An exposed strand offers backbone groups that need hydrogen-bond partners, while the hydrophobic and charged side chains around it need quite different company. Meeting these demands with one small fold is the problem posed by this site on HypA, a hydrogenase maturation factor from Selenomonadaceae.

Target sequence: MAIAEGILDIAQSHARTHEAQRIERIHLLLGELSGVETEALSLAFSSVIRGTIAENAALTWERVPLTGRCHDCGRERRIRPADYLCPDCGGGMEIIGGREMRVDYIEME

Starting minibinder, 80 residues: QKRRLLFEENFKKPGEGIGLSRNNLHAYIIYLFQEEVKSAKEIRKLQRAAERQMKKYPPGRPFTLEEIEEILEEVKKELQ

Computed backbone of the complex, before any changes:
């Protein structure tokens, strides 16, 4: 519930600043590490948007895979669960993607 | 006409803990210590410490916020 309300607040604030009449889509980036349960979020979102300019908005998202950069060779690779060593050189991996929890964009009229 | 407004604004869970699966918590621990822990040896040590601490808690459900805090504190101690 609180996540859905926060997303709506962000979307409404920006829509109001741009004098929009309706919000048609709220698009999220959700990293593999975010822990967001998308079915629950979607359900909670459908409840909180009633009576707002987002009442007919689609909630959509893109999943961002857990990605790292090797400290030794610099290669960027998808990190497999529980395996934080570079598949190319055996060096340690720095996590560079997969932590996203943000509103990417909205579509409005 | 439909307008698309691009912005990168993080939403956060106000006042809520994060229930993390074992794999997600493992990755979170690696992320938290990655400024100090960079070599393969150090990462293996960190991974083993994390696994030891997580093993102390019941399997089959996400870790609670309190459990996560306890695990992080003990992992930090093991690295010192």
């Amino acid at each position: 519930m609180a996540i859905a309300e926060g997303i709506l607040d962000i979307a409404q604030s920006h829509a109001r600043t741009h004098e929009a009449q309706r919000i048609e889509r709220i698009h999220l980036l959700l990293g593999e590490l975010s822990g967001v349960e998308t079915e629950a979020l979607s359900l909670a979102f459908s409840s909180v948007i009633r009576g707002t300019i987002a009442e007919n908005a689609a909630l959509t998202w893109e999943r961002v895979p857990l990605t790292g950069r090797c400290h030794d060779c610099g290669r960027e690779r998808r990190i497999r669960p529980a395996d934080y060593l570079c598949p190319d050189c055996g060096g340690g991996m720095e996590i560079i993607g997969g932590r996203e929890m943000r509103v990417d964009y909205i579509e409005m009229e | 006409q439909k307008r698309r407004l691009l912005f990168e604004e993080n939403f956060k869970k106000p006042g809520e803990g994060i229930g993390l699966s074992r794999n997600n918590l493992h990755a979170y621990i690696i992320y938290l210590f990655q400024e100090e822990v960079k070599s393969a040896k150090e990462i293996r040590k960190l991974q083993r410490a994390a696994e030891r601490q997580m093993k102390k808690y019941p399997p089959g459900r996400p870790f609670t916020l309190e459990e996560i805090e306890e695990i992080l504190e003990e992992v930090k101690k093991e690295l010192q």

Every structure and outcome here comes from computation, and none from an assay. All swaps are made in the binder.

## Mutant 1

We begin with F11Y/A27Y/Y31I, which is predicted to reduce binding. In the starting design, binder F11 nestles among target I3, I7, L28, L30 and M101, while binder A27 and Y31 meet target Y84 and I95, respectively. The mutant cannot be placed reliably. A buried hydroxyl at 11 or crowding at 27 could be responsible.

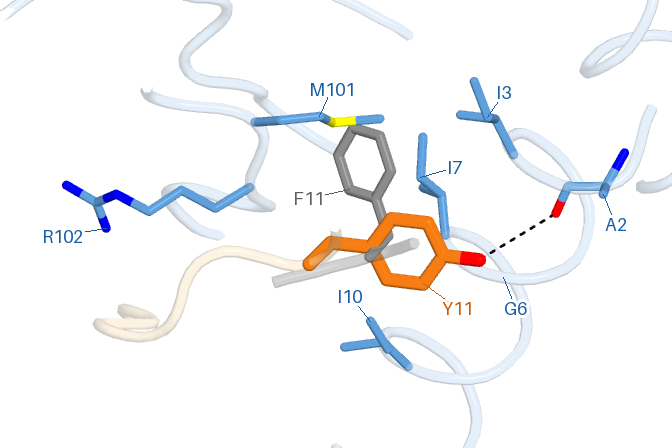
F11Y near target I3, I7 and M101, with the old side chain gray, the new one orange and target residues blue. Throughout, dashed lines are the polar contacts of just the one model drawn; some don't hold up in repeat predictions, and the text doesn't count them.

## Mutant 2

Predicted binding by N24H/K38D/I43P trails that of the starting design. Binder N24 originally grazes target L33, binder K38 meets target H71, and binder I43 rests on target L85 and G92. No dependable complex emerges, possibly because proline disrupts the binder's second helix.

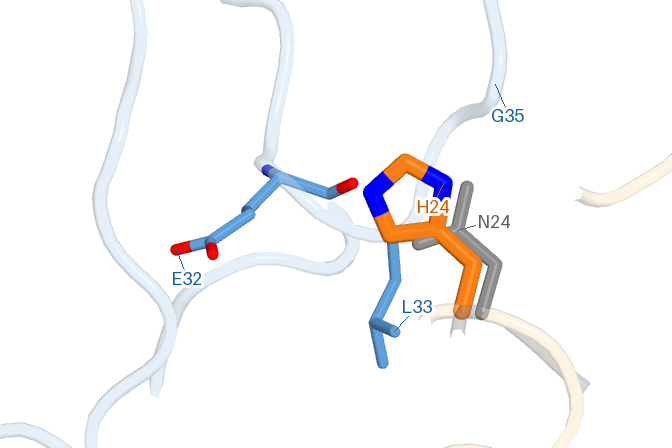
N24H beside target E32, L33 and G35.

## Mutant 3

For K38L, predicted affinity falls. The lysine sits in a binder loop against target H71, and leucine leaves the binding mode uncertain. This swap is harmful on its own, though the original contact does not explain why.

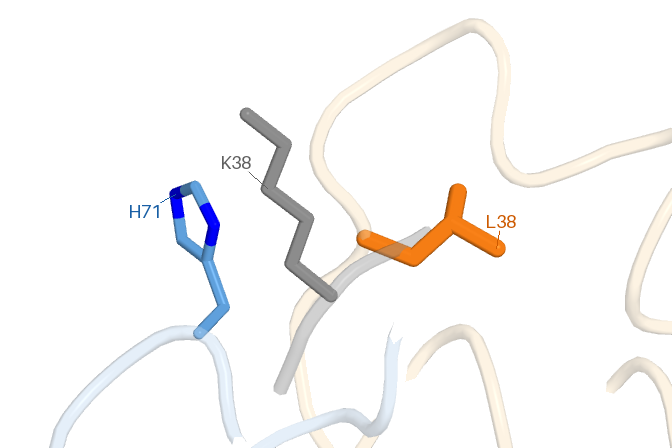
K38L beside target H71.

## Mutant 4

R4E/E8H/R44P is predicted to make a poorer binder. Binder R4 normally hydrogen-bonds to target Y105 and forms a salt bridge with target E107, while binder E8 and R44 touch target R102 and L85. The new contacts are unresolved, but charge repulsion at 4 and a helical proline at 44 are both plausible costs.

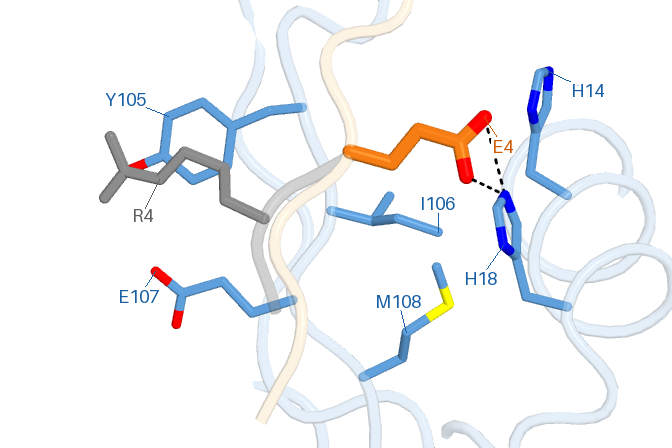
R4E near target Y105 and E107.

## Mutant 5

L25P/Y31L/Q34E is computed to be an affinity-reducing change. All three sit in the binder's first helix, where Y31 lies against target I95 and R99 and binder Q34 bonds to the backbone of target I95. The mutant has no convincing placement. Binder L25 lacks a steady target contact, but proline there could still distort the helix.

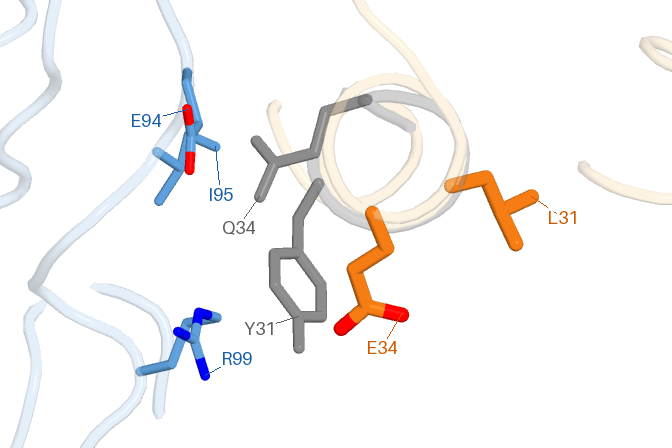
Q34E and Y31L overlaid on the earlier design's pose, near target E94, I95 and R99.

## Mutant 6

Next is R3Y/K13P/Q47K, and the prediction is weaker binding. Binder R3 and Q47 originally hydrogen-bond to the target backbone at H18 and Y84, while binder K13 only brushes target M101. The replacements may forfeit those bonds, although the modelled complex is too uncertain to tell.

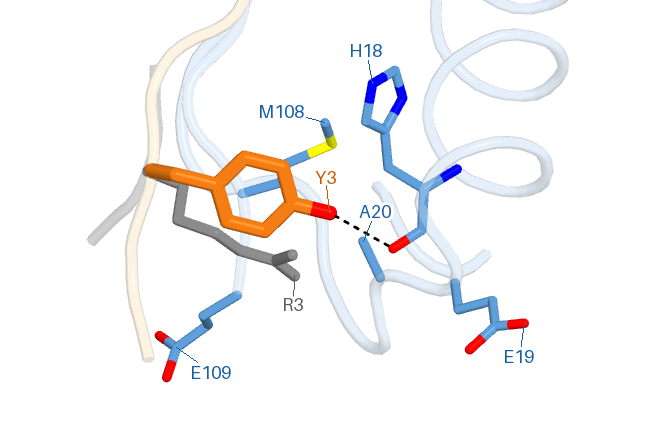
R3Y near target H18 and M108.

## Mutant 7

Predicted binding by Q1I/K2N/L6F resembles that of the starting design. Position 1 stays peripheral, binder N2 gives up the salt bridge to target E107, and binder F6 still leans on target Y105. Elsewhere, binder E9 loses its contacts as binder N10 engages target M101. Gains may offset losses, and the swaps are not kept.

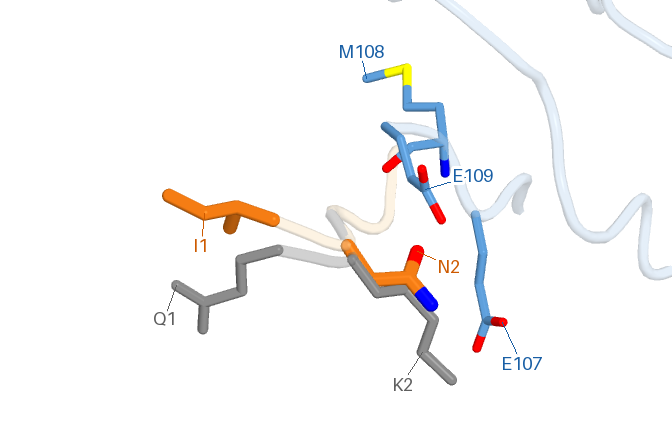
K2N and Q1I near target E107, M108 and E109.

## Mutant 8

For F11I/H26L/Q34W, computed affinity stays level. Isoleucine at 11 keeps the backbone bond to target M101 but no longer reaches target I3, L28 or L30, and binder L26 loses target A82. Binder W34 trades a hydrogen bond for broader packing across target H71, G92, M93 and E94, which may compensate. The starting design stays.

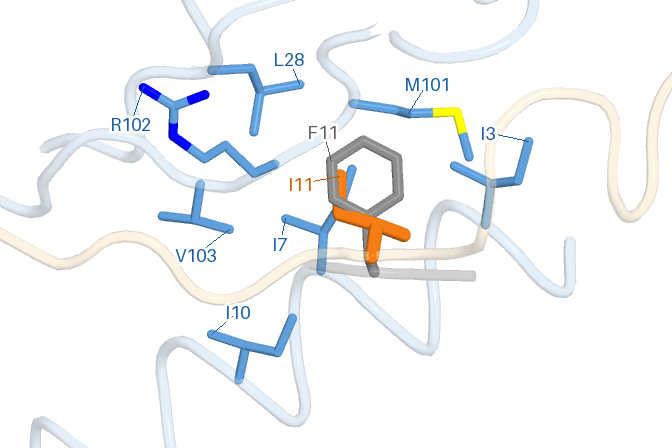
F11I among target I3, I7, L28 and M101.

## Mutant 9

A27G is predicted to make a better binder. Removing this methyl from the first helix loosens contact with target L33 and Y84, while binder E8 gains a salt bridge to target R102 and binder A40 reaches target G91. The local contacts do not explain the gain, though the helix may settle differently. This becomes the best design so far.

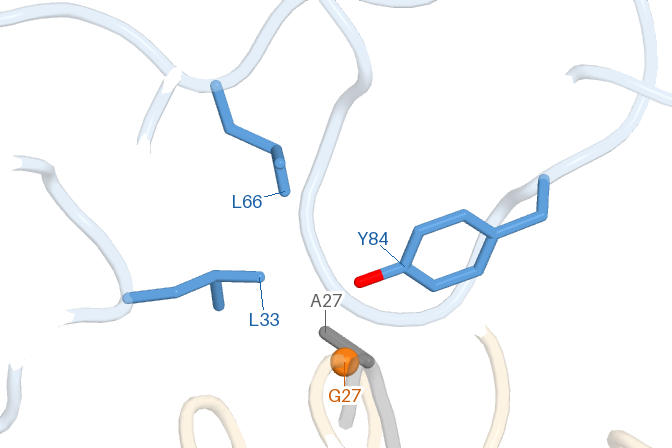
A27G near target L33, L66 and Y84.

## Mutant 10

L5I/P14F/I30F is modelled as an affinity-enhancing change. Binder I5 packs less widely but retains its backbone bond to target I106. In the loop, binder F14 now lies on target L33 and R99, and in the helix, binder F30 adds target M93 to Y84 and I95. The larger aromatic surfaces may supply the benefit. All three swaps carry forward.

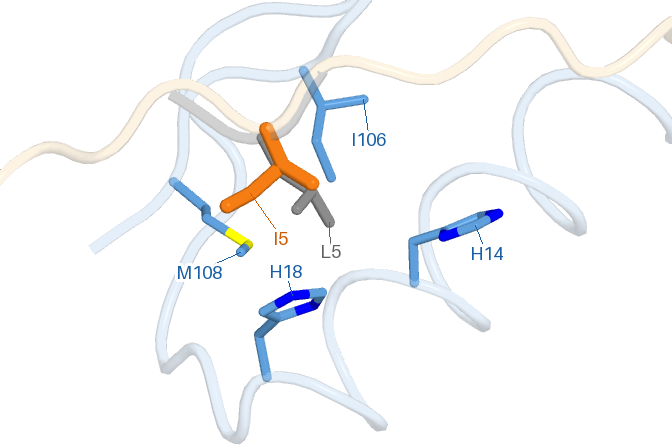
L5I near target H14, H18, I106 and M108.

## Mutant 11

For Q1W/R3W/K38N, the predicted result is sharply reduced binding. Binder Q1 and K38 hardly engage the target by now, whereas binder R3 bonds to the backbones of target H18 and M108. No reliable arrangement is found. The bulky ring at 3 is a suspect, but its effect is not isolated.

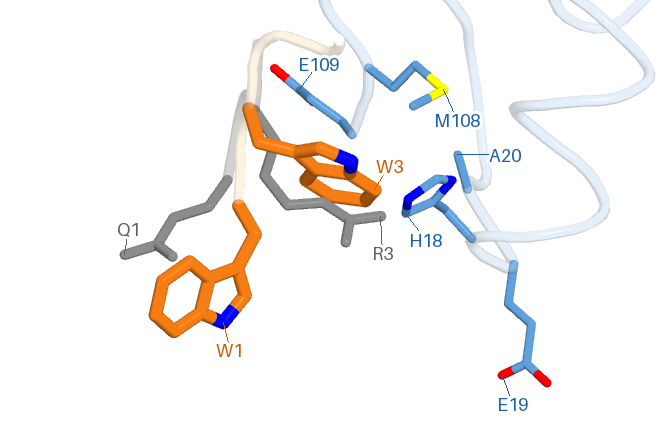
R3W and Q1W near target H18, M108 and E109.

## Mutant 12

Modelled binding by F11Y/I18G/R44K falls far behind that of the best design so far. The swaps add a hydroxyl in the hydrophobic pocket, remove a loop side chain resting on target I3, and alter the residue against target L85. Without a trustworthy structure, disturbed packing around target I3 remains an inference.

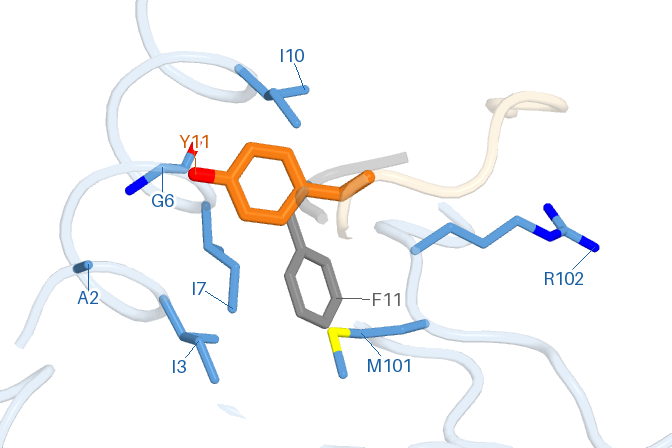
F11Y near target I3, I7, I10 and M101.

## Mutant 13

With L6K/E8Q/K12N, predicted affinity rises. Binder K6 keeps its contact with target Y105 and adds a salt bridge to target D104. Binder Q8 hydrogen-bonds to that aspartate and pairs with the target backbone at V103 and D104, while binder N12 preserves the old contacts. Adding a positive charge and removing a negative one plausibly suits this acidic spot. All three are kept.

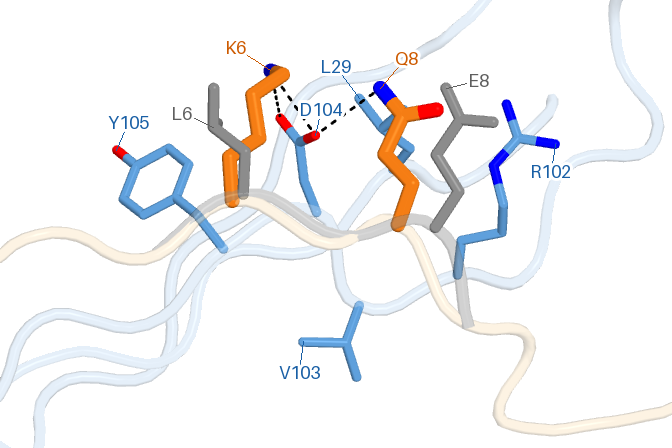
E8Q and L6K near target V103, D104 and Y105.

## Mutant 14

K2H/K6D/N12S is expected to leave a poorer binder. Binder D6 puts a like charge beside target D104 in place of the salt bridge, and binder S12 loses target I3. Binder H2 meets target E107, but binder R4 loses its own bridge there. The result fits a preference for complementary charges along this strand.

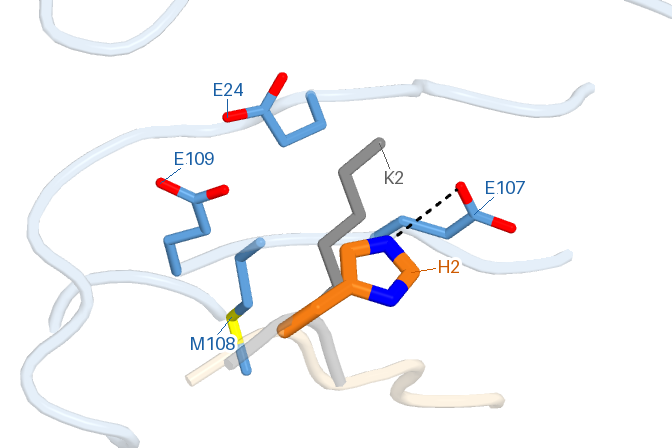
K2H near target E24, E107 and M108.

## Mutant 15

Q1K/N24E/Q47S is predicted to enhance affinity. Binder K1 remains peripheral, binder E24 still rests on target L33, and binder S47 loses the bond to the backbone of target Y84. These contacts offer little explanation, so the benefit may be indirect: binder F11 gains target V36, and binder H26 gains target Y84. The swaps carry forward.

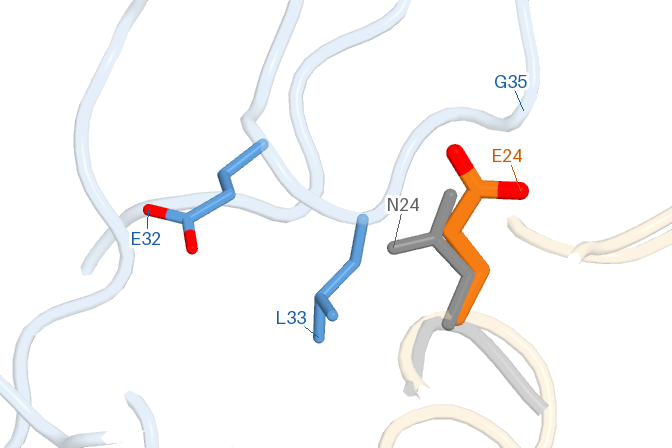
N24E beside target E32, L33 and G35.

## Mutant 16

Turning to K2F/F7Y/E9W, we find much weaker predicted binding. Binder F2 reaches target E24, but binder Y7 loses packing on target Y105 and I106, and binder W9 loses the hydrogen bond to target H14. Binder R4 and K6 also loosen their hold on target Y105. A poorer fit along the strand seems to outweigh new hydrogen bonds from the first helix.

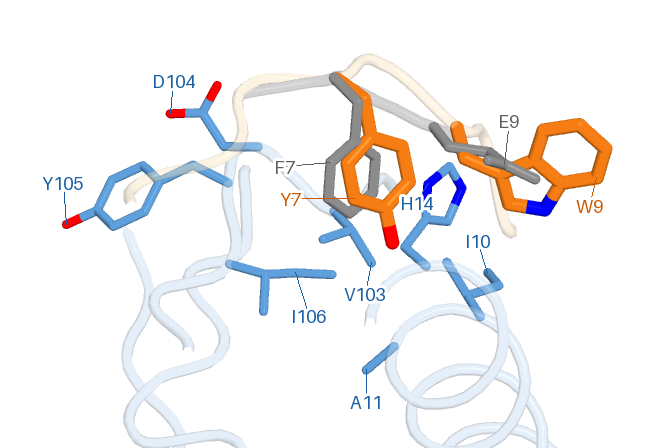
F7Y and E9W near target I10, H14, Y105 and I106.

## Mutant 17

Computed binding by I18G lags far behind that of the best design so far. The isoleucine covers target I3, G35 and V36, whereas glycine makes no lasting contact. This single swap shows that the side chain matters, probably through hydrophobic packing and loop support. It may also account for part of the loss in mutant 12.

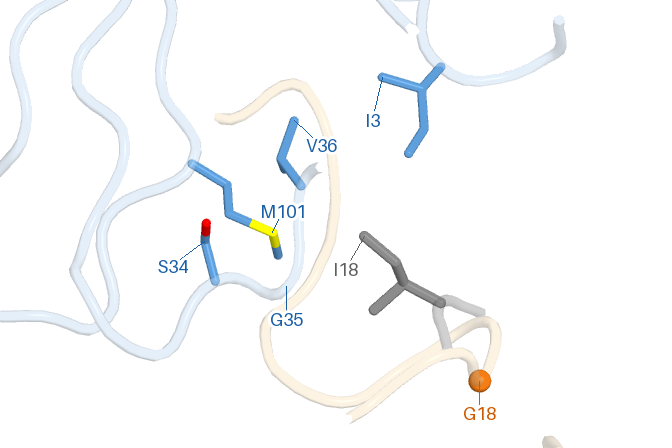
I18G near target I3, G35 and V36.

## Mutant 18

For Q8L/E9P/L20G, predicted affinity drops steeply. Beforehand, binder Q8 and E9 bond to target V103, D104 and H14, while binder L20 skims target L33. The new geometry is uncertain, but leucine has no side-chain hydrogen-bonding group and proline has no backbone NH, so that network probably suffers.

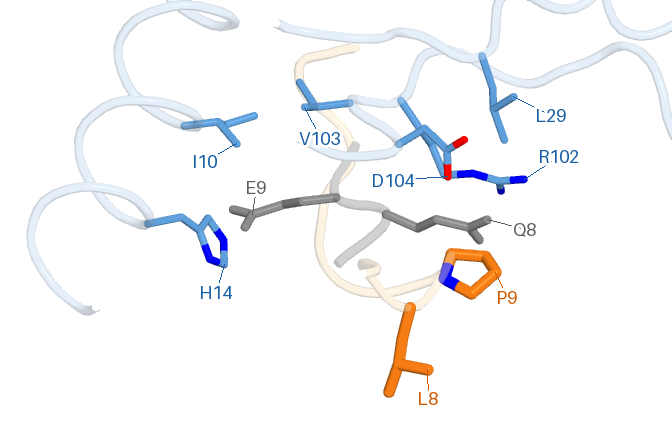
E9P and Q8L overlaid on the earlier design's pose, near target H14, V103 and D104.

## The resulting design

The overall best is mutant 15, which combines Q1K/L5I/L6K/E8Q/K12N/P14F/N24E/A27G/I30F/Q47S. It is predicted to bind far better than the start, with a confidently modelled interface.

Final sequence: KKRRIKFQENFNKFGEGIGLSRNELHGYIFYLFQEEVKSAKEIRKLSRAAERQMKKYPPGRPFTLEEIEEILEEVKKELQ

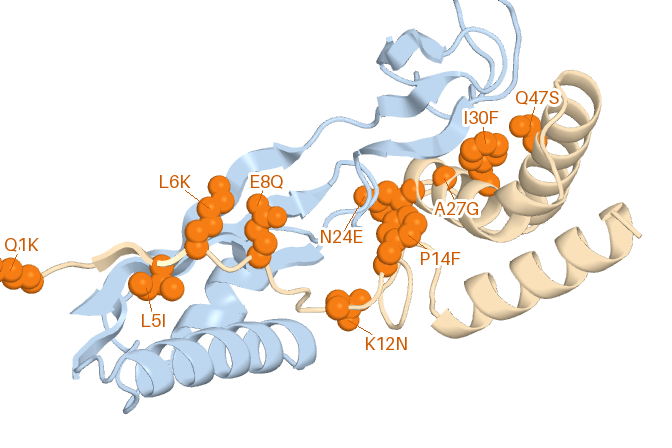
The whole final complex, with the target pale blue, the binder pale orange and side chains that differ from the start as orange spheres.

## What this target wants

The predictions favor a binder whose residues 3 to 11 make backbone hydrogen bonds along target M101 to M108. Side chains should complement that edge: arginine at 3 for the backbone of target H18, arginine at 4 for target E107, lysine at 6 and glutamine at 8 for target D104, and glutamate at 9 for target H14.

They also favor hydrophobic packing from binder F7, F11, F14, I18, F30 and I43, along with glycine over alanine at 27. The evidence is most direct at 18 and 27, since the other preferences rest on grouped swaps.

The predictions argue against stripping the side chain from 18 and, in the starting design, against leucine at 38. More tentatively, they disfavor acids at 4 or 6, aromatic rings at 3, tyrosine at 7 or 11, and proline in the helices or the paired backbone.